Biochemist: The target is the sulfur carrier subunit of Corynebacterium molybdopterin synthase: MCLVNLFNFNGTFNAKTGIVADMVEIHYFAAARAAAGLSHEQIAAPATLGELLDTVAAEHSGTTEAGMSLGEVLDRCTFLVDGKNAERAASLAGATRVDVLPPFAGG

The starting design is an 83-residue minibinder: PNYYYWSEYDITPNAMLVFFEQYLKSKGIKIYEVTEEIIKKFLNEYAREVFEEPIPKKIFKDMKKVLTIMAKEKAKEYLESLQ

Here is the predicted structure of the unmutated complex.
Amino acid sequence: MCLVNLFNFNGTFNAKTGIVADMVEIHYFAAARAAAGLSHEQIAAPATLGELLDTVAAEHSGTTEAGMSLGEVLDRCTFLVDGKNAERAASLAGATRVDVLPPFAGG
Amino acid sequence: PNYYYWSEYDITPNAMLVFFEQYLKSKGIKIYEVTEEIIKKFLNEYAREVFEEPIPKKIFKDMKKVLTIMAKEKAKEYLESLQ
Repeated sequence: MCLVNLFNFNGTFNAKTGIVADMVEIHYFAAARAAAGLSHEQIAAPATLGELLDTVAAEHSGTTEAGMSLGEVLDRCTFLVDGKNAERAASLAGATRVDVLPPFAGG
Repeated sequence: PNYYYWSEYDITPNAMLVFFEQYLKSKGIKIYEVTEEIIKKFLNEYAREVFEEPIPKKIFKDMKKVLTIMAKEKAKEYLESLQ
């Protein structure tokens, strides 16, 4: 039961566009949601988590109430890739979901 | 991937636990000192800060139950690591 020929079709048929590229859904919480201006979005998955984070930091110009950019918020975040803690060097191959979890301190 | 989460808030237990552990650290509370009241306070503050709305009673009870189990597991791991 080998699906090697299906592997070659996964998002690579049209390398010039992003329409069939592998997609990952990035989810923002708390300060990251405020800075990004939305709760989640689908993005063509680059090779690593760090590249994904750099892309979204460049694409969003919003700020938190304290004036922090998304890039500044991301520098302080914990990240989960498919529910598991990940660092910027982590591969996004086969990943479907990234959670962006800023520092949380109650009240 | 097929993993448990609260779809109404787009959050998983693992993500919630990350926030909860950060909350405990900010209050100087050790994982083995966690009580039901501490979890309730966290969930109320979390709802205000992250969801910007109250958590419905049914979901709140489920989150509380899940966090209680996870906190007990973490406390057990912590105490065992001291030996």

Where do they meet?

Structural biologist: The binder covers strands bearing target H27, F29, T78, R97 and L101, along with the target's tail, P102 to G107. Binder loop residues D10 and I11 meet the strands, helix 1 spans strands and tail, and helix 2 lies against the tail. Every structure and change in binding described here is computed, not measured.

Biochemist: The first trial is N2->P, at a binder loop position with no lasting target contact. If I dropped it, would I miss a better binder?

Structural biologist: Yes, keep it; it is predicted to bind better and becomes the incumbent, the design that mutations build on. Proline makes no lasting contact either, so contacts don't explain the gain.

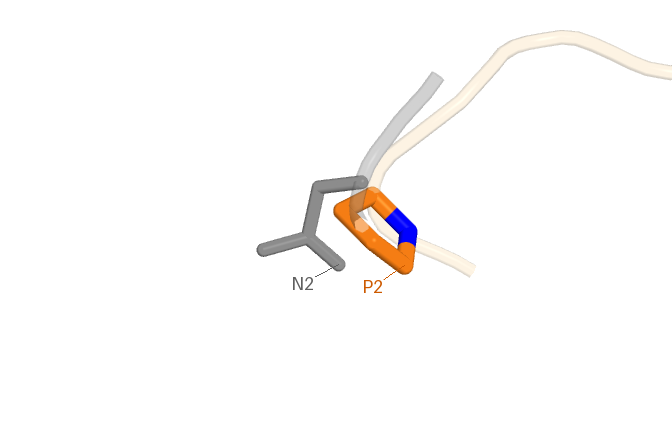
N2->P, with the old side chain gray and the new one orange; target residues, otherwise blue, are too distant to appear. Only one of the repeated predictions is pictured each time, with dashes for its possible hydrogen bonds; the discussion ignores those that don't recur across predictions.

Biochemist: A15, in helix 1, rests against target L101. Does A15->L improve binding, or is it a liability?

Structural biologist: It's a severe predicted liability, so alanine stays. The variant cannot be placed reliably on the target, perhaps because leucine needs more room than this spot offers.

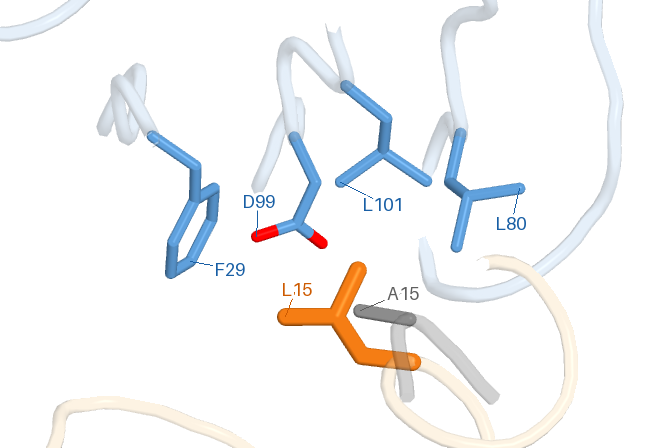
A15->L beside target F29, L80, D99 and L101.

Biochemist: F19, also in helix 1, touches target F29, L101, P102 and F104. Is F19->M worse at binding than the incumbent?

Structural biologist: Yes, far worse in the prediction. Methionine reaches only target F29 and L101, and binder D10 loses its salt bridge to target R97. A flexible chain probably fills this hydrophobic patch less well than a broad ring.

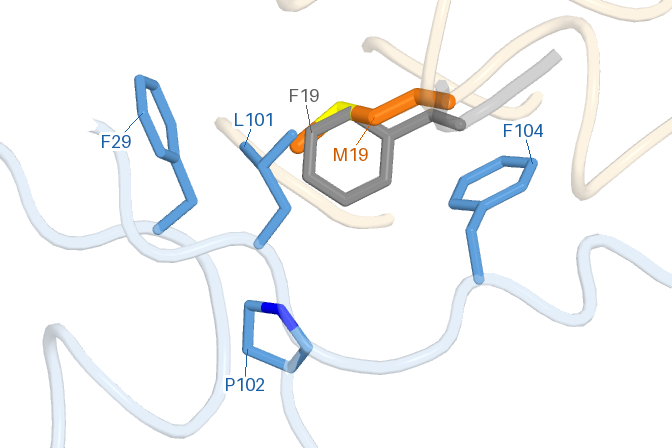
F19->M among target F29, L101, P102 and F104.

Biochemist: Y46, in helix 2, lies against target F104. Would Y46->L bind less well than the incumbent?

Structural biologist: No, it is expected to bind far better, and it carries forward. Leucine only grazes target F104, but binder Y3 and T12 now engage target R97, and binder N14 settles against target G83, though binder F19 leaves target P102. Removing the bulky ring may let the whole binder seat better.

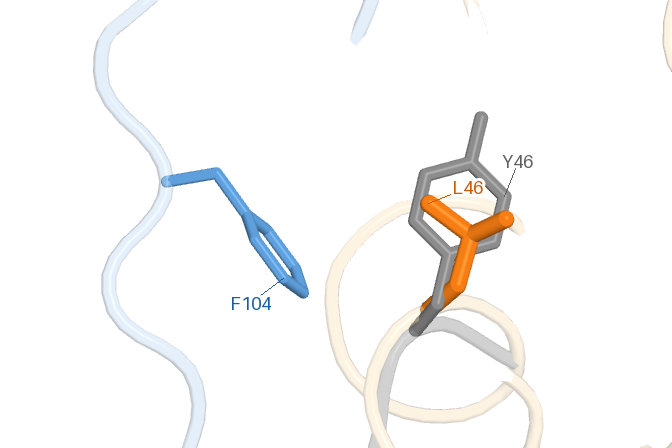
Y46->L next to target F104.

Biochemist: R48, in helix 2, just brushes target G107. I'm tempted to drop R48->H from the panel. Would I miss a better binder?

Structural biologist: No, predicted binding is about the same, and the incumbent stands. Histidine has no persistent contact, and binder Y3's hydrogen bond and T12's packing with target R97 disappear without evident cost.

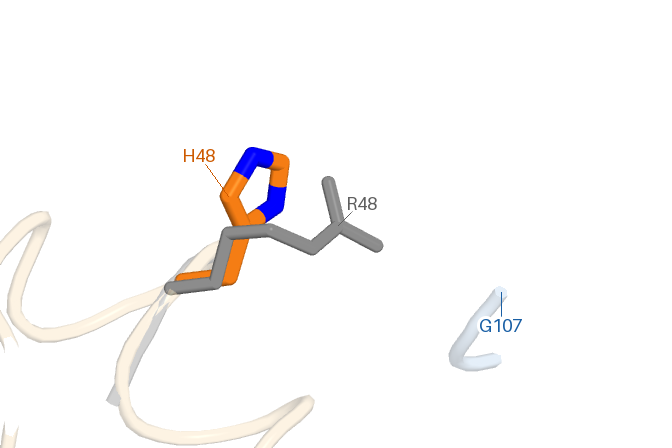
R48->H near target G107.

Biochemist: Binder loop residue T12 leans on target R97. Does T12->Q help, or is it a liability?

Structural biologist: It's a predicted liability, so threonine stays. Glutamine hydrogen-bonds to target D99, but neither it nor binder Y3 holds target R97. The new bond apparently doesn't repay what is lost.

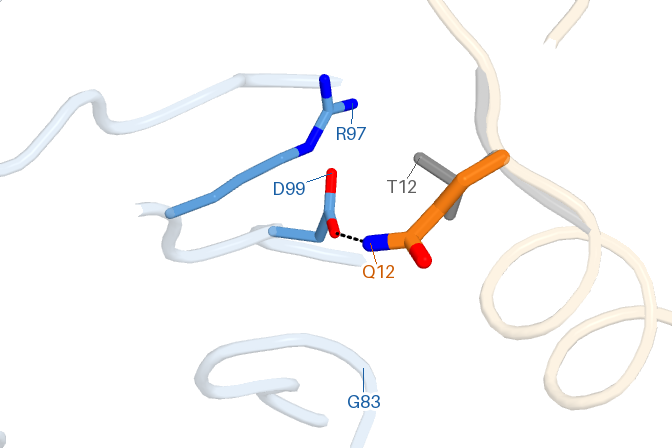
T12->Q with target G83, R97 and D99.

Biochemist: In helix 2, F42 and E49 both touch target F104, and E49 hydrogen-bonds to the backbone of target G107. Is F42->M with E49->R worse than the incumbent?

Structural biologist: Yes, it is modelled as worse. Both new residues touch target F104, with arginine bonding to its backbone, but binder Q22, Y23 and E45 lose existing packing along the tail. New contacts elsewhere seem not to compensate, and neither mutation can be blamed alone.

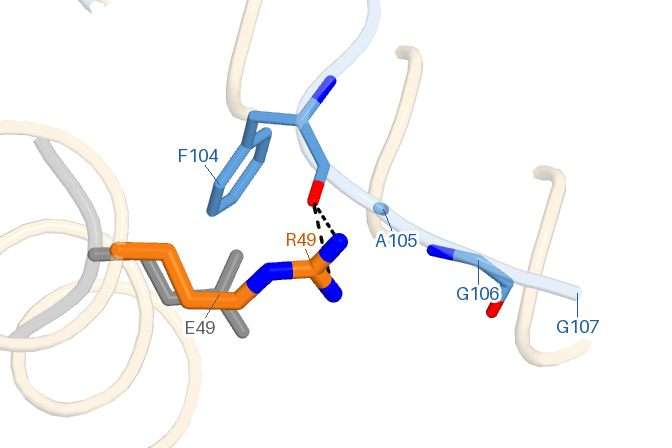
E49->R along target F104 to G107.

Biochemist: K27, in helix 1, skims target A105 and G107, while E45, in helix 2, touches target G106 and bonds to G107's backbone. Would K27->E with E45->Q bind less well?

Structural biologist: No, about as well by prediction, so neither is adopted. Binder E27 has no stable contact, and Q45 shifts onto target F104. The glycine-rich tail may accommodate several arrangements.

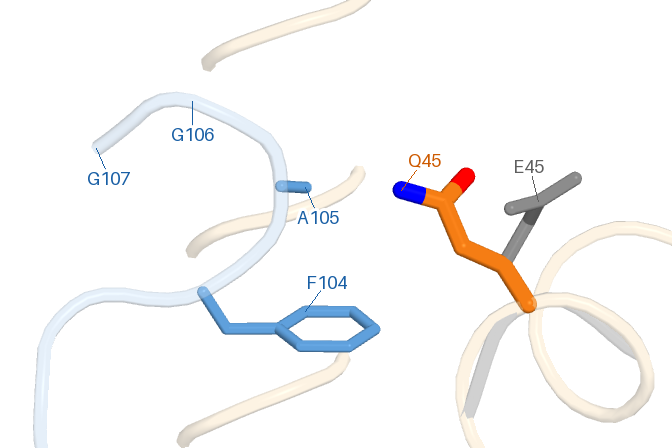
E45->Q along target F104 to G107.

Biochemist: V18, in helix 1, nestles against target T78, L80 and L101. Would dropping V18->W mean missing a better binder?

Structural biologist: No, drop it; predicted binding declines sharply. Tryptophan keeps target T78 and L101, but binder A15 loses its packing, and binder N14 and Q22 lose hydrogen bonds to the target backbone. The large ring probably props the helix away.

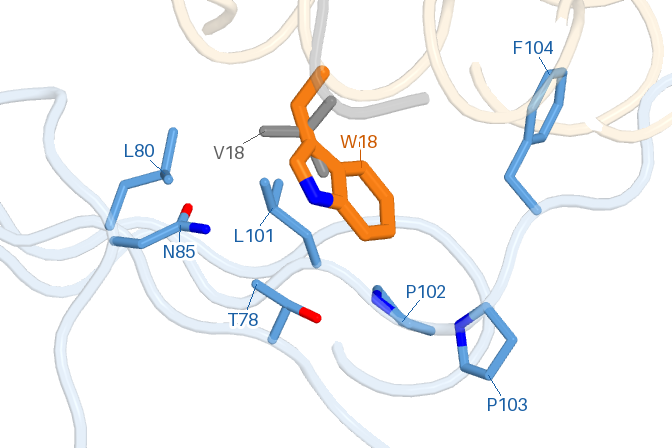
V18->W with target residues including T78, L80 and L101.

Biochemist: Back to binder R48 and its glancing contact with target G107. Is R48->Q an improvement or a liability?

Structural biologist: Neither; it's computed to be neutral, and arginine remains. Glutamine makes no sustained contact, suggesting that this position contributes little.

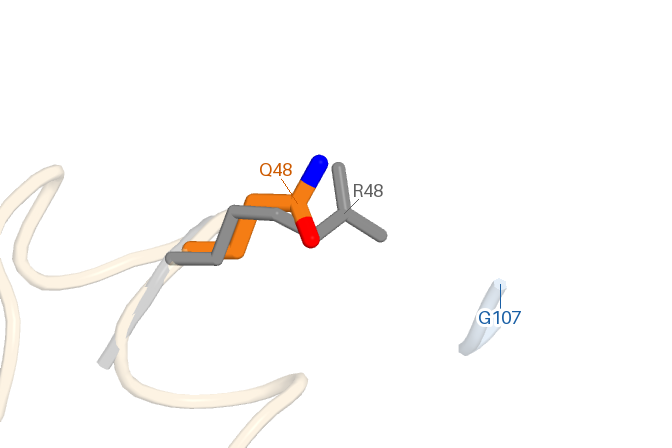
R48->Q near target G107.

Biochemist: Binder loop residue S7 has no regular target partner, while N14, in helix 1, touches target G83 and hydrogen-bonds to its backbone. Is S7->P with N14->P worse than the incumbent?

Structural biologist: No, the pair is predicted to be better and becomes the incumbent. Binder P7 stays off the target, while P14 keeps the packing without the hydrogen bond. Proline restricts the backbone and often suits the start of a helix, so it may preorganize this region, but the credit can't be divided.

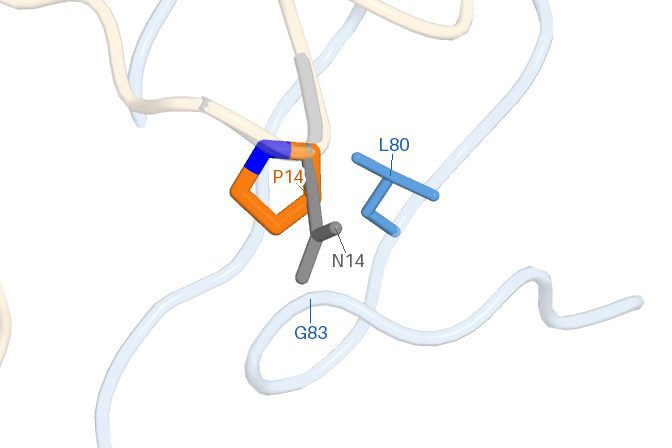
N14->P beside target L80 and G83.

Biochemist: Binder loop residue Y3 lies against target R97 and hydrogen-bonds to it. Would Y3->H bind less well?

Structural biologist: Yes, less well in the prediction, so tyrosine stays. Histidine loses both interactions, probably because it lacks the reach of tyrosine's ring and hydroxyl.

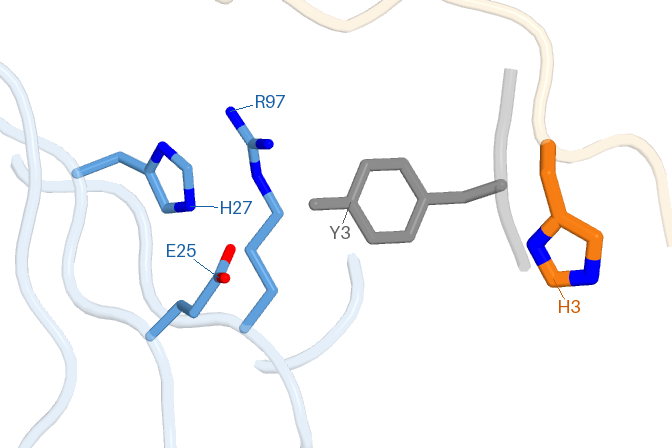
Y3->H with target E25, H27 and R97.

Biochemist: Binder Y3 holds target R97, and binder F19 now touches target F29, L101 and F104. If I drop Y3->F with F19->M, do I miss a better binder?

Structural biologist: No, drop it; computed binding falls steeply. Binder F3 moves to target D82, and M19 loses target L101. F19->M was very damaging alone, so it could account for this result, leaving the effect of Y3->F uncertain.

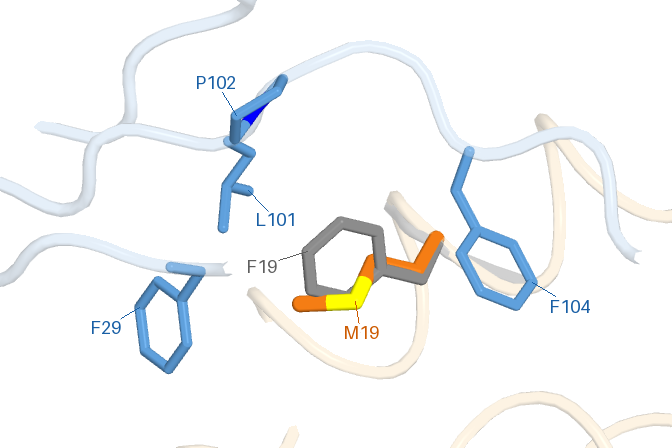
F19->M amid target F29, L101, P102 and F104.

Biochemist: Binder A15 still sits against target L101. Does A15->F improve binding, or hurt it?

Structural biologist: It is predicted to hurt badly and is discarded. Phenylalanine reaches target F29, L80, D99 and L101, yet binder Y3 leaves target R97, and binder D10 loses its hydrogen bond to target H27. As with leucine, bulk here probably disturbs the surrounding fit.

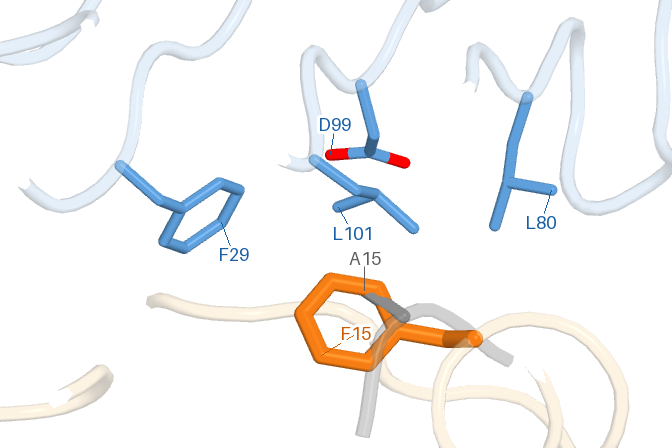
A15->F beside target F29, L80, D99 and L101.

Biochemist: Binder loop residue I11 contacts target F29. Is I11->M worse than the incumbent?

Structural biologist: Yes, modelled binding is worse. Methionine retains that contact, but binder Y3 and T12 lose target R97. Branched isoleucine may be better at holding the loop in shape.

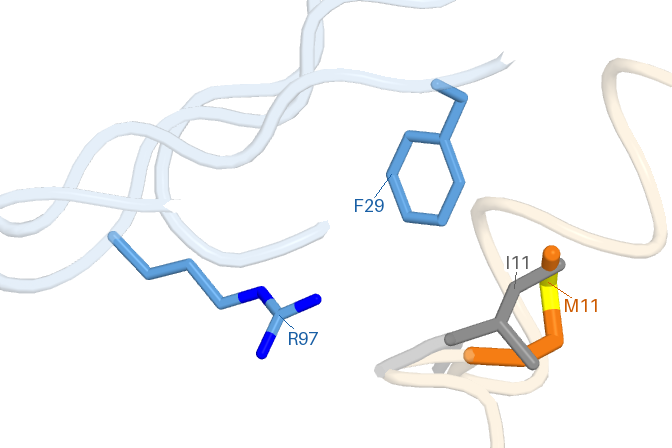
I11->M with target F29 and R97.

Biochemist: Binder F19 sits among target F29, L101 and F104. Would F19->Q bind less well?

Structural biologist: Yes, far less well by prediction, so phenylalanine stays. Glutamine keeps only target F104, and binder V50 leaves target F29. A polar amide is probably a poor match for this hydrophobic patch.

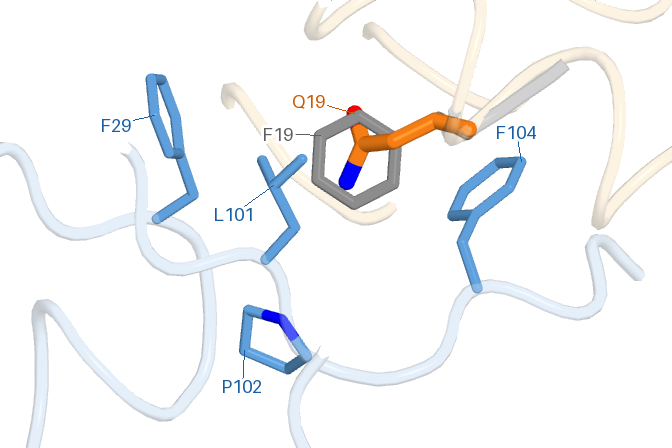
F19->Q among target F29, L101, P102 and F104.

Biochemist: With binder Y3 on target R97 and binder I11 on target F29, would dropping Y3->W plus I11->M cost me a better binder?

Structural biologist: No, drop it; binding is expected to decline. Binder W3 makes only a backbone hydrogen bond with target R97, which binder T12 no longer touches, while M11 stays on target F29. I11->M is harmful alone, so tryptophan's own effect is unclear.

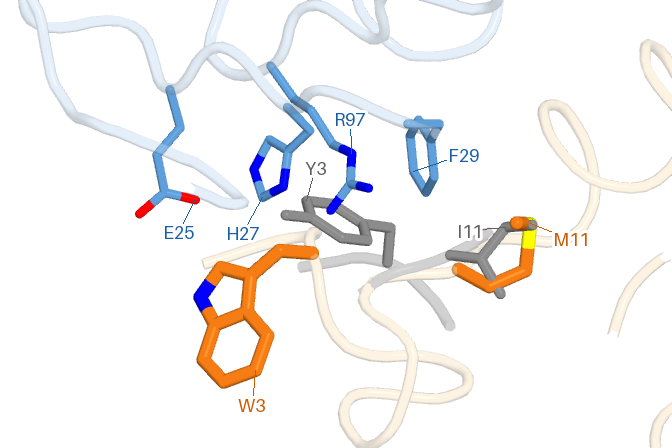
Y3->W and I11->M near target E25, H27, F29 and R97, with the old binder overlaid on the new pose.

Biochemist: R48->A trims the binder side chain that grazes target G107. Does it improve binding, or is it a liability?

Structural biologist: Neither; it is predicted to be neutral and isn't kept. Alanine makes no lasting contact, though binder L46 closes onto target F104. The arginine again looks dispensable.

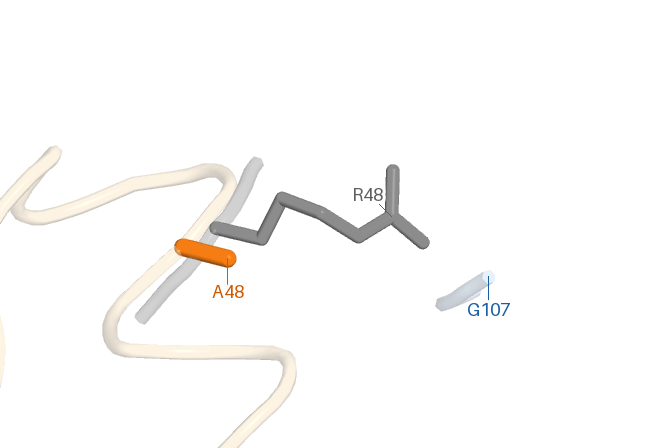
R48->A near target G107.

Biochemist: F19->W enlarges the binder ring touching target F29, L101 and F104. Is it worse than the incumbent?

Structural biologist: No, it is modelled as roughly equivalent, and the incumbent stands. Tryptophan keeps those contacts and hydrogen-bonds to the backbone of target P102. That gain may be offset as binder Q22 loses packing against target P103 and F104, and binder E45 its bond to target G107.

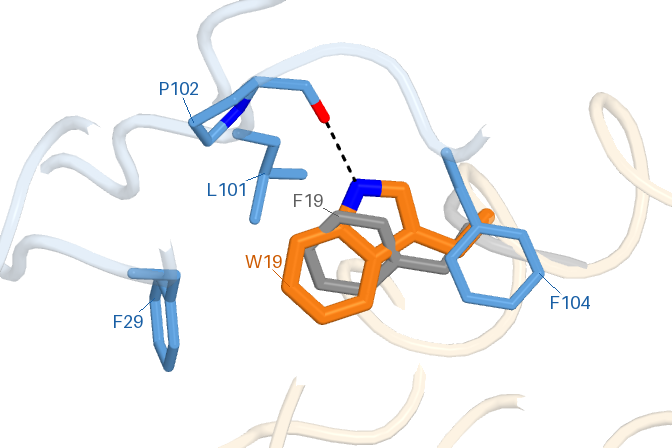
F19->W among target F29, L101, P102 and F104.

Biochemist: Which design comes out best overall?

Structural biologist: The one carrying N2->P, S7->P, N14->P and Y46->L. Its interface is modelled with confidence, and it is predicted to bind far better than the start: PPYYYWPEYDITPPAMLVFFEQYLKSKGIKIYEVTEEIIKKFLNELAREVFEEPIPKKIFKDMKKVLTIMAKEKAKEYLESLQ

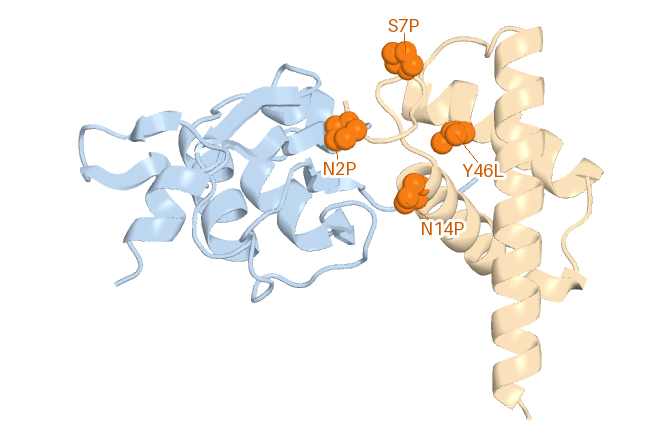
The final complex, with the target pale blue, the binder pale orange and the mutated side chains as orange spheres.

Biochemist: So what does this target want from a binder?

Structural biologist: The predictions favor an aromatic ring at binder position 19, phenylalanine or tryptophan, against target F29, L101 and F104, with small hydrophobic residues at 15 and 18 beside it. Around target R97 they favor tyrosine at 3 and threonine at 12, with isoleucine at 11 on target F29, while binder D10 bonds to target H27 and R97. Binder Q22, Y23, F42, E49 and V50 surround target F104, where leucine does much better than tyrosine at 46. Prolines at 2, and at 7 and 14 together, are also favored, while 48 tolerates varied side chains. The predictions warn against bulk at 15 or 18, methionine or glutamine at 19, and loop mutations that loosen the hold on target R97.